# Side-chain swaps in a minibinder against a Cyanophyceae nucleic acid-binding protein

Target sequence: MIVVSNTSPINNLASVNQLNLLQQLYESIIIPEAVYRELTTVPVAGSQEVQTLSWFKKQNITNTKLVENLNLEVDRGEAKAITLALEINAELLLIDERLGRIVASRLGIEFTGVLGVLLEAKSKGLIAQVKPLLDHLRISGFWMREQLYNQVLNLANE

Starting binder sequence: NKKEETIEYQKKRVKKALEKNLPEKKAEEIYKEFLVKLKEKAKEVSEKNFTKEIYLFSLSFLFEKLKN

Predicted complex (target, then binder):
Amino acid sequence: MIVVSNTSPINNLASVNQLNLLQQLYESIIIPEAVYRELTTVPVAGSQEVQTLSWFKKQNITNTKLVENLNLEVDRGEAKAITLALEINAELLLIDERLGRIVASRLGIEFTGVLGVLLEAKSKGLIAQVKPLLDHLRISGFWMREQLYNQVLNLANE
Amino acid sequence: NKKEETIEYQKKRVKKALEKNLPEKKAEEIYKEFLVKLKEKAKEVSEKNFTKEIYLFSLSFLFEKLKN
Repeated sequence: MIVVSNTSPINNLASVNQLNLLQQLYESIIIPEAVYRELTTVPVAGSQEVQTLSWFKKQNITNTKLVENLNLEVDRGEAKAITLALEINAELLLIDERLGRIVASRLGIEFTGVLGVLLEAKSKGLIAQVKPLLDHLRISGFWMREQLYNQVLNLANE
Repeated sequence: NKKEETIEYQKKRVKKALEKNLPEKKAEEIYKEFLVKLKEKAKEVSEKNFTKEIYLFSLSFLFEKLKN
């Protein structure tokens, strides 16, 4: 399965010590060089893991024209992740940003985010409960409306 | 219908972007060019890829007109 990730899902999963869910669900994660730099320039959650774990794979994008076109609607990091997903025919894009998900949808790219990863992980029995991880994400600064929080718990049967 | 919604969305988005970045007369001239080319492109695109191809076409058109 070919999976590309933006910065936010990696940082968020690492902040709740669940980065290994990505290997368990998808085997390997491809990240743009720009995402690698965002994670490794300063000491953030996930920085060491993307440098040391063999199932994180860096890849450059080649279609810089598409990056510039997409940058009219999303930030440059998101544009690079979306472009890479198209270039390598990714089956899934991990992206949390609302505008990036809208653009991915228009391009026919399947996507999920950190919350979707947690829900799938529970569905497959990789985690027992989503709620403690959601609460940890909120404390760590992952913003979600109360309505979204409750919707995720309902989907998880919690 | 999805095709019509896609077309109208891109018309609106391109018009707003041109008006924001160019003098009124120039923006109007380029928008008229866009409408002609959009109509031609829409005839070429299969139903399955319609939203994607129209979106990419509109982005590429807009970038070409605004990069200078």

All structures and outcomes here come from a computational model and are plausible predictions that no experiment has checked.

## Variant 1: Phe63His

Phe63His, in the binder's third helix, is about level by the score with the starting design, which remains the parent. Neither is placed reliably on the target, so there are no contacts to compare.

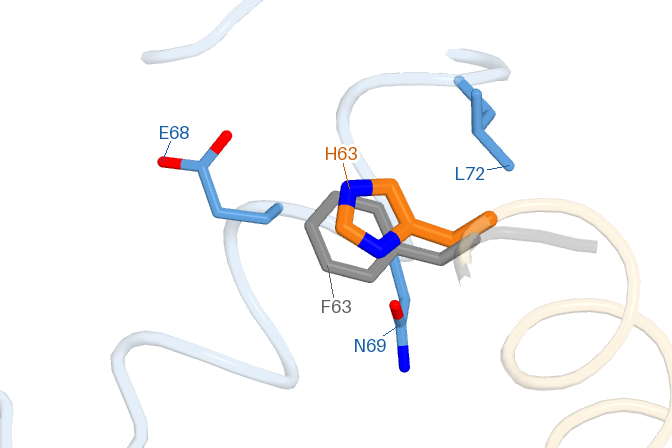
Phe63His, with the old side chain in gray, the new one in orange, and target residues Glu68, Asn69 and Leu72 in blue. Throughout, dashed lines are the polar contacts of just the one model drawn; the text counts only contacts that most of the models share.

## Variant 2: Phe63Lys

At the same position, Phe63Lys is inferior by the score. A flexible, positive side chain replaces an aromatic ring, but the binder's placement stays too uncertain to explain the drop.

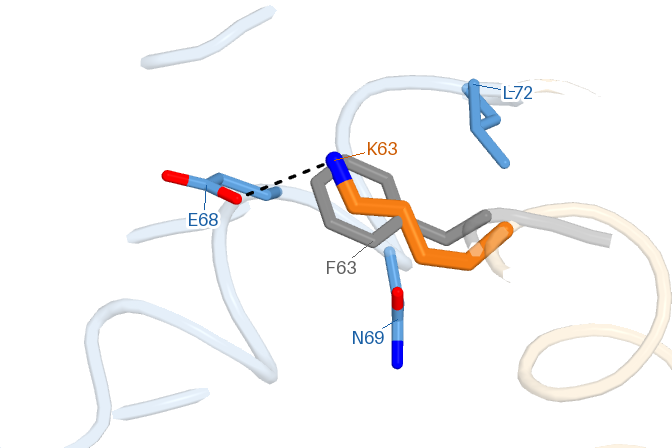
Phe63Lys, with target residues Glu68, Asn69 and Leu72.

## Variant 3: Tyr55Ser and Ser60Tyr

Together, Tyr55Ser and Ser60Tyr score as inferior to the parent. They effectively move a tyrosine along the third helix, and no dependable binding mode emerges to show which swap matters.

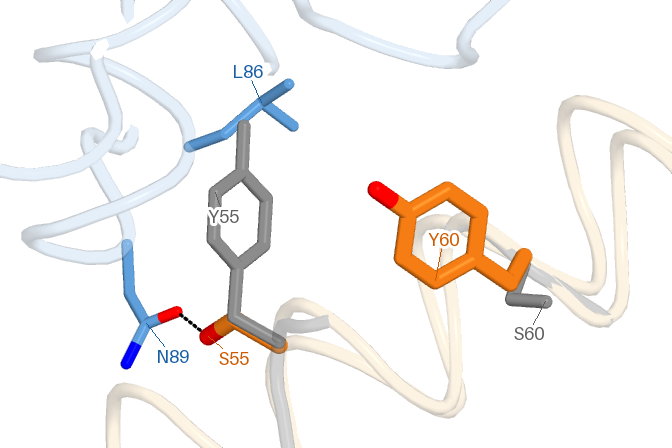
Tyr55Ser and Ser60Tyr, with the old binder overlaid on the new pose and target residues Leu86 and Asn89 drawn.

## Variant 4: Ser60Lys and Phe63Val

Pairing Ser60Lys with Phe63Val gives an inferior score. The third helix gains a charge and loses a ring, yet how it meets the target remains unresolved. The starting design is still the parent.

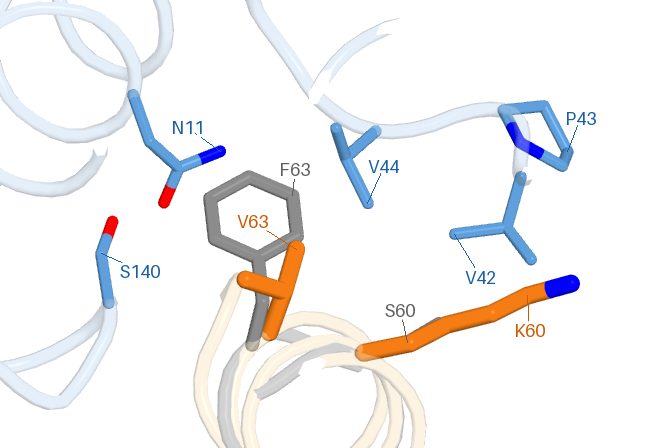
Ser60Lys and Phe63Val, with the old binder overlaid on the new pose and target residues Asn11, Val42, Pro43, Val44 and Ser140 drawn.

## Variant 5: Thr6Asp and Arg13Lys

Thr6Asp and Arg13Lys, both in the first helix, make a variant that is superior by the score. The binder now has a credible position, in which its Lys13 forms a salt bridge with target Glu73, while its Asp6 makes no consistent contact. The charge pair may help anchor the helix, though neither swap is tested alone. Both carry forward.

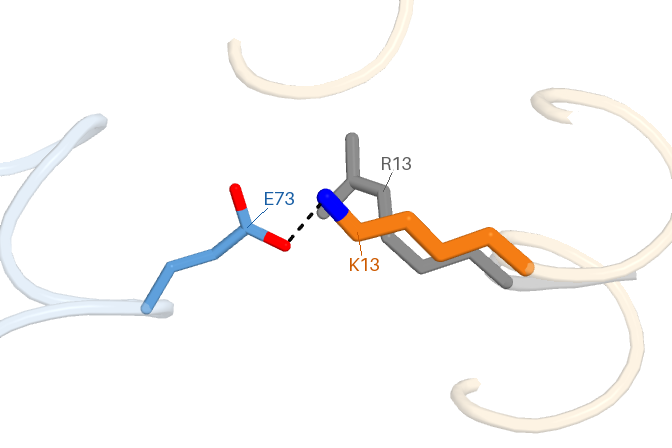
Arg13Lys, with target residue Glu73.

## Variant 6: Lys52Asp and Leu56Glu

With Lys52Asp and Leu56Glu, the design is far inferior to the new parent by the score. Both original third-helix residues rest against target Leu107, and the variant has no reliable placement. Two carboxylates are probably poor neighbors for a hydrophobic leucine.

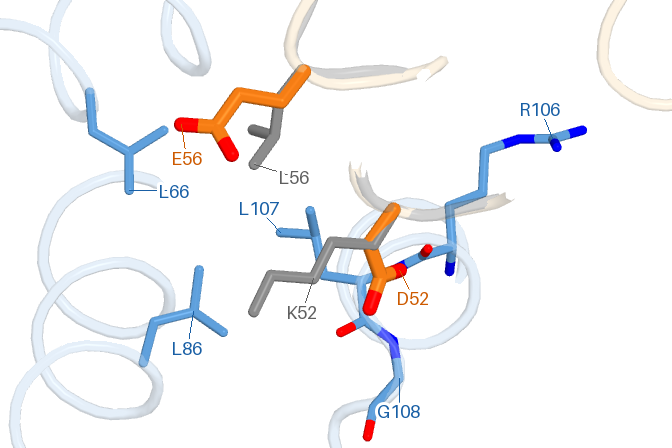
Lys52Asp and Leu56Glu, overlaid on the earlier pose, with target residues Leu66, Leu86, Arg106, Leu107 and Gly108.

## Variant 7: Tyr9Glu

Tyr9Glu, in the first helix, leaves the score essentially unchanged. The tyrosine lies against target Arg106, whereas the glutamate forms a salt bridge with it. One favorable interaction seems to substitute for another, and the parent keeps its tyrosine.

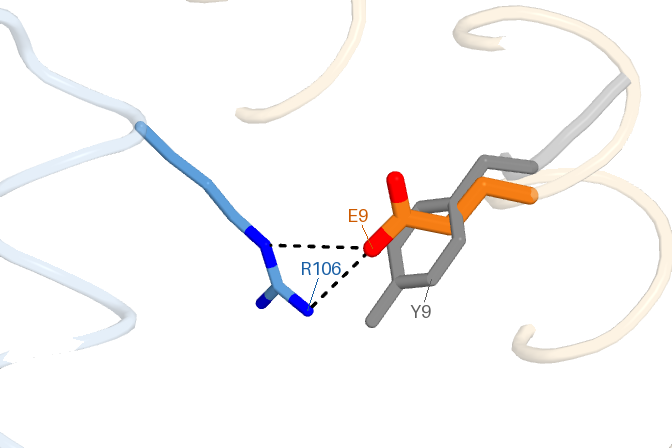
Tyr9Glu, with target residue Arg106.

## Variant 8: Thr51Arg and Phe63Asn

By the score, the third-helix combination of Thr51Arg and Phe63Asn is superior. Binder Phe63 leans on target Glu68, while the asparagine replacing it hydrogen-bonds to target Asn69, which may suit this polar patch better. Binder Arg51 touches target Arg106 as the threonine does, but brings two positive charges close together. The swaps' contributions cannot be separated, and both enter the parent.

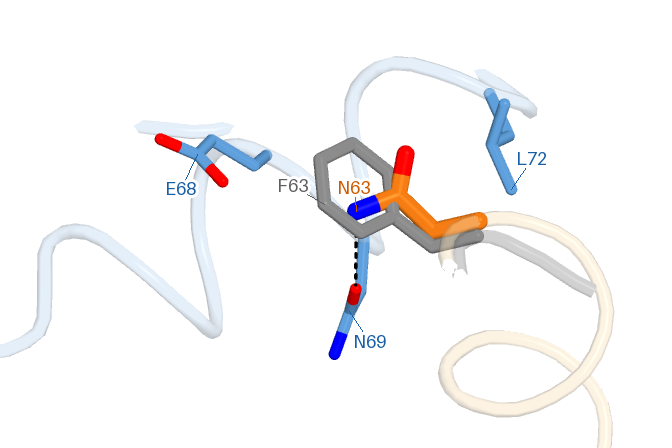
Phe63Asn, with target residues Glu68, Asn69 and Leu72.

## Variant 9: Tyr55Val

Tyr55Val proves far inferior by the score. From the third helix, the parent's tyrosine spans target Glu73, Val103, Arg106 and Leu107. Valine is probably too short to cover that surface, and the binder's position becomes uncertain.

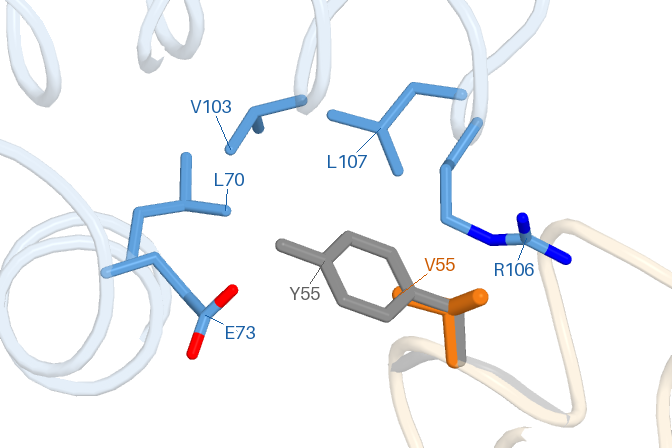
Tyr55Val, overlaid on the earlier pose, with target residues Leu70, Glu73, Val103, Arg106 and Leu107.

## Variant 10: Lys13Tyr

The score for Lys13Tyr is greatly inferior to the parent's. A neutral tyrosine cannot reproduce the lysine's salt bridge with target Glu73, and no trustworthy binding mode remains. The starting design has arginine here and also lacks one, so shape may matter alongside charge.

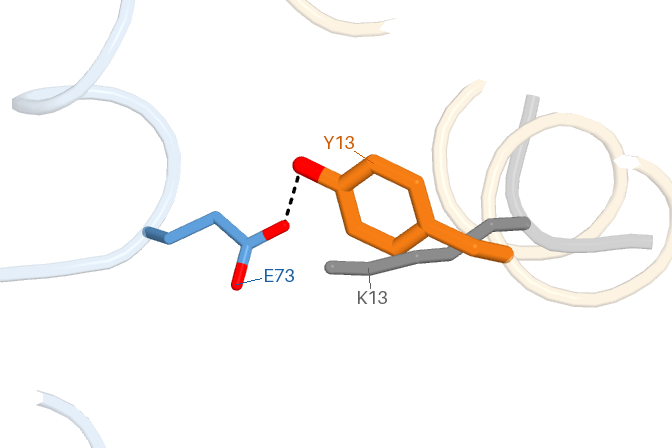
Lys13Tyr, with target residue Glu73.

## Variant 11: Leu59Asn and Leu62Val

Leu59Asn with Leu62Val, both in the third helix, is far inferior by the score. Binder Leu59 nestles among target Asn69, Leu70 and Glu73, whereas binder Leu62 only grazes target Leu72. The variant cannot be placed reliably. Losing the hydrophobic contact at position 59 is a plausible cause, but the pair does not isolate it.

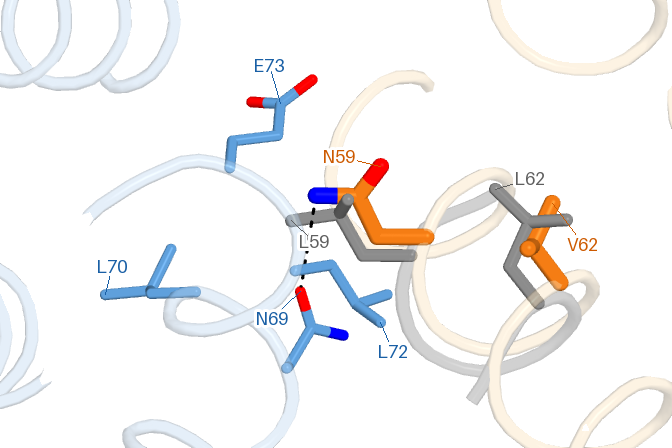
Leu59Asn and Leu62Val, with target residues Asn69, Leu70, Leu72 and Glu73.

## Variant 12: Tyr9His and Leu62Phe

An inferior score follows from Tyr9His and Leu62Phe. A smaller ring replaces the tyrosine that meets target Arg106, and a bulkier residue replaces the leucine that brushes target Leu72. Either could disturb the fit, and the resulting placement is too doubtful to say which.

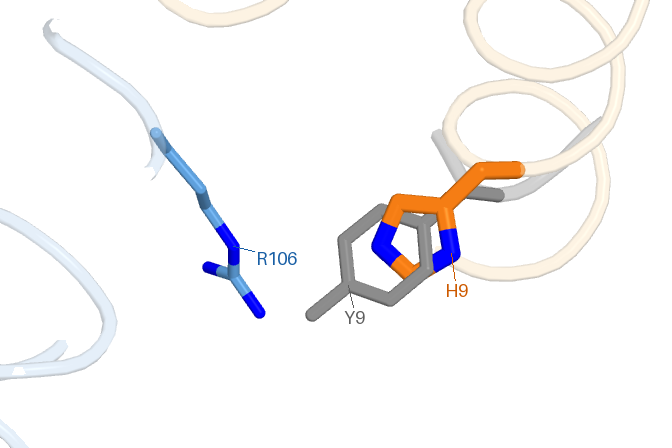
Tyr9His, with target residue Arg106.

## Variant 13: Lys52Val and Tyr55Phe

The variant carrying Lys52Val and Tyr55Phe scores as far inferior. It shortens the side chain beside target Leu107 and removes the hydroxyl from the ring that reaches target Glu73. Either loss might explain why the binder no longer settles into a clear position.

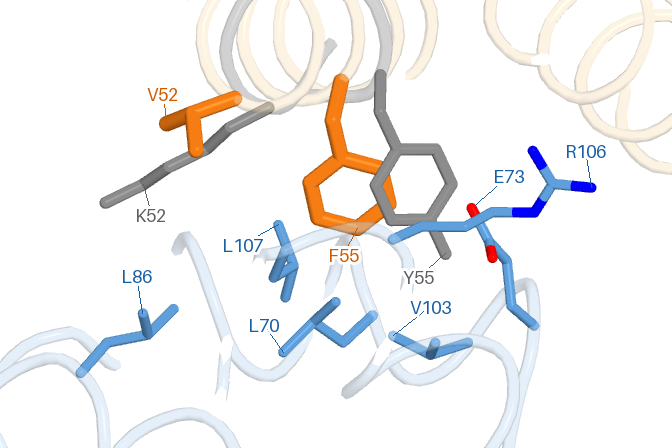
Lys52Val and Tyr55Phe, with target residues Leu70, Glu73, Leu86, Val103, Arg106 and Leu107.

## Variant 14: Arg51His and Leu59Arg

Arg51His plus Leu59Arg is greatly inferior by the score. Histidine should ease the repulsion near target Arg106, but arginine puts a long, charged group where leucine fits against target Asn69, Leu70 and Glu73. That cost may outweigh any relief, although the variant offers no dependable structure to confirm it.

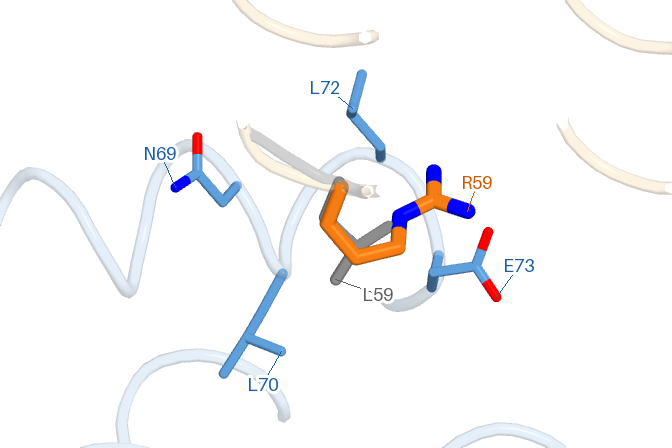
Leu59Arg, overlaid on the earlier pose, with target residues Asn69, Leu70, Leu72 and Glu73.

## Variant 15: Gln10Asn

Gln10Asn, in the first helix, is far superior by the score and becomes the parent. Both amides only skim target Arg106, so their own contacts do not explain the gain. Nearby, binder Lys13 now lies snugly against target Glu73 as well as forming its salt bridge. The shorter side chain may allow this closer fit.

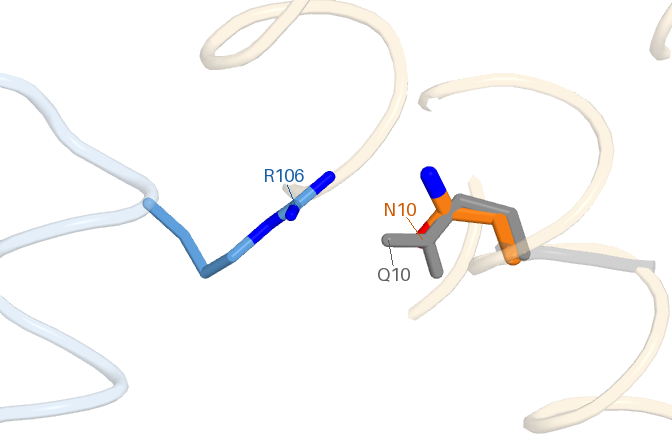
Gln10Asn, with target residue Arg106.

## Variant 16: Lys52Leu

Against this parent, Lys52Leu scores as far inferior. Both side chains press against target Leu107, so the contacts leave the drop unexplained. Lysine's reach or charge may supply something that leucine lacks, which would also fit the results with aspartate and valine here.

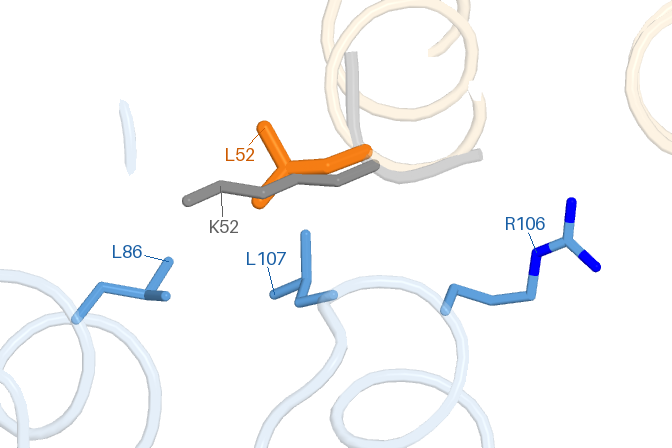
Lys52Leu, with target residues Leu86, Arg106 and Leu107.

## Variant 17: Tyr9Arg

Tyr9Arg comes out inferior by the score. The arginine keeps contact with target Arg106 but sets a like charge beside it. Binder Asp6 loses the salt bridge it makes with that residue in the current parent, and the charge of binder Arg51 is no longer close to it. Repulsion probably rearranges this cluster, and the parent stays.

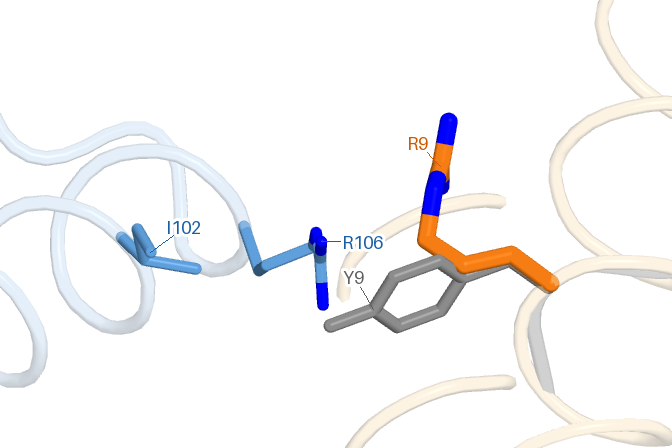
Tyr9Arg, with target residues Ile102 and Arg106.

## The final design

The best design is variant 15, which carries Thr6Asp, Gln10Asn, Arg13Lys, Thr51Arg and Phe63Asn. It is far superior to the start by the score, and its interface is predicted with confidence.

Final binder sequence: NKKEEDIEYNKKKVKKALEKNLPEKKAEEIYKEFLVKLKEKAKEVSEKNFRKEIYLFSLSFLNEKLKN

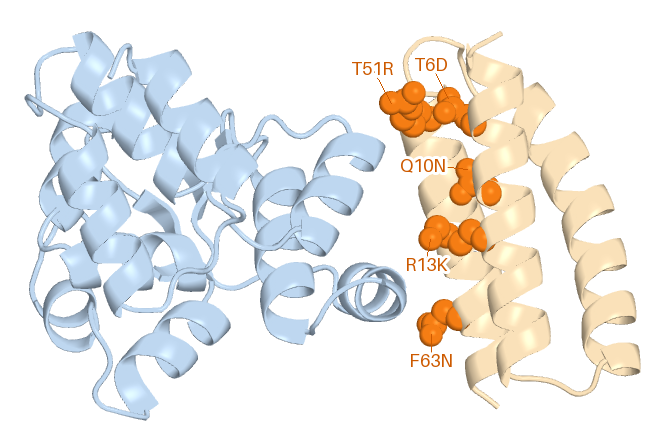
The final complex, with the target in pale blue, the binder in pale orange, and side chains that differ from the start as orange spheres.

## What this target wants from a binder

The predictions favor a binder whose third helix covers a helical patch of the target. Binder Tyr55 lies across target Arg106 and Leu107 and, in the final design, hydrogen-bonds to target Glu73. Binder Lys52 and Leu56 also meet target Leu107, while binder Leu59 fits against target Asn69, Leu70 and Glu73. Single swaps support keeping tyrosine at 55 and lysine at 52, whereas the evidence for the leucines comes from paired swaps.

Around this core, the model prefers matched polar partners: binder Lys13 with target Glu73, binder Asp6 with target Arg106, and binder Asn63 with target Asn69. At binder position 9, tyrosine and glutamate serve about equally, and at position 10 asparagine is strongly preferred to glutamine despite little direct contact. Binder Arg51 is accommodated, but its own benefit is unproven.

For predicted binding, the changes to avoid are a small side chain at binder position 55, tyrosine at 13, leucine at 52 and arginine at 9. With less certainty, the predictions also argue against polar or charged replacements for the leucines at 56 and 59.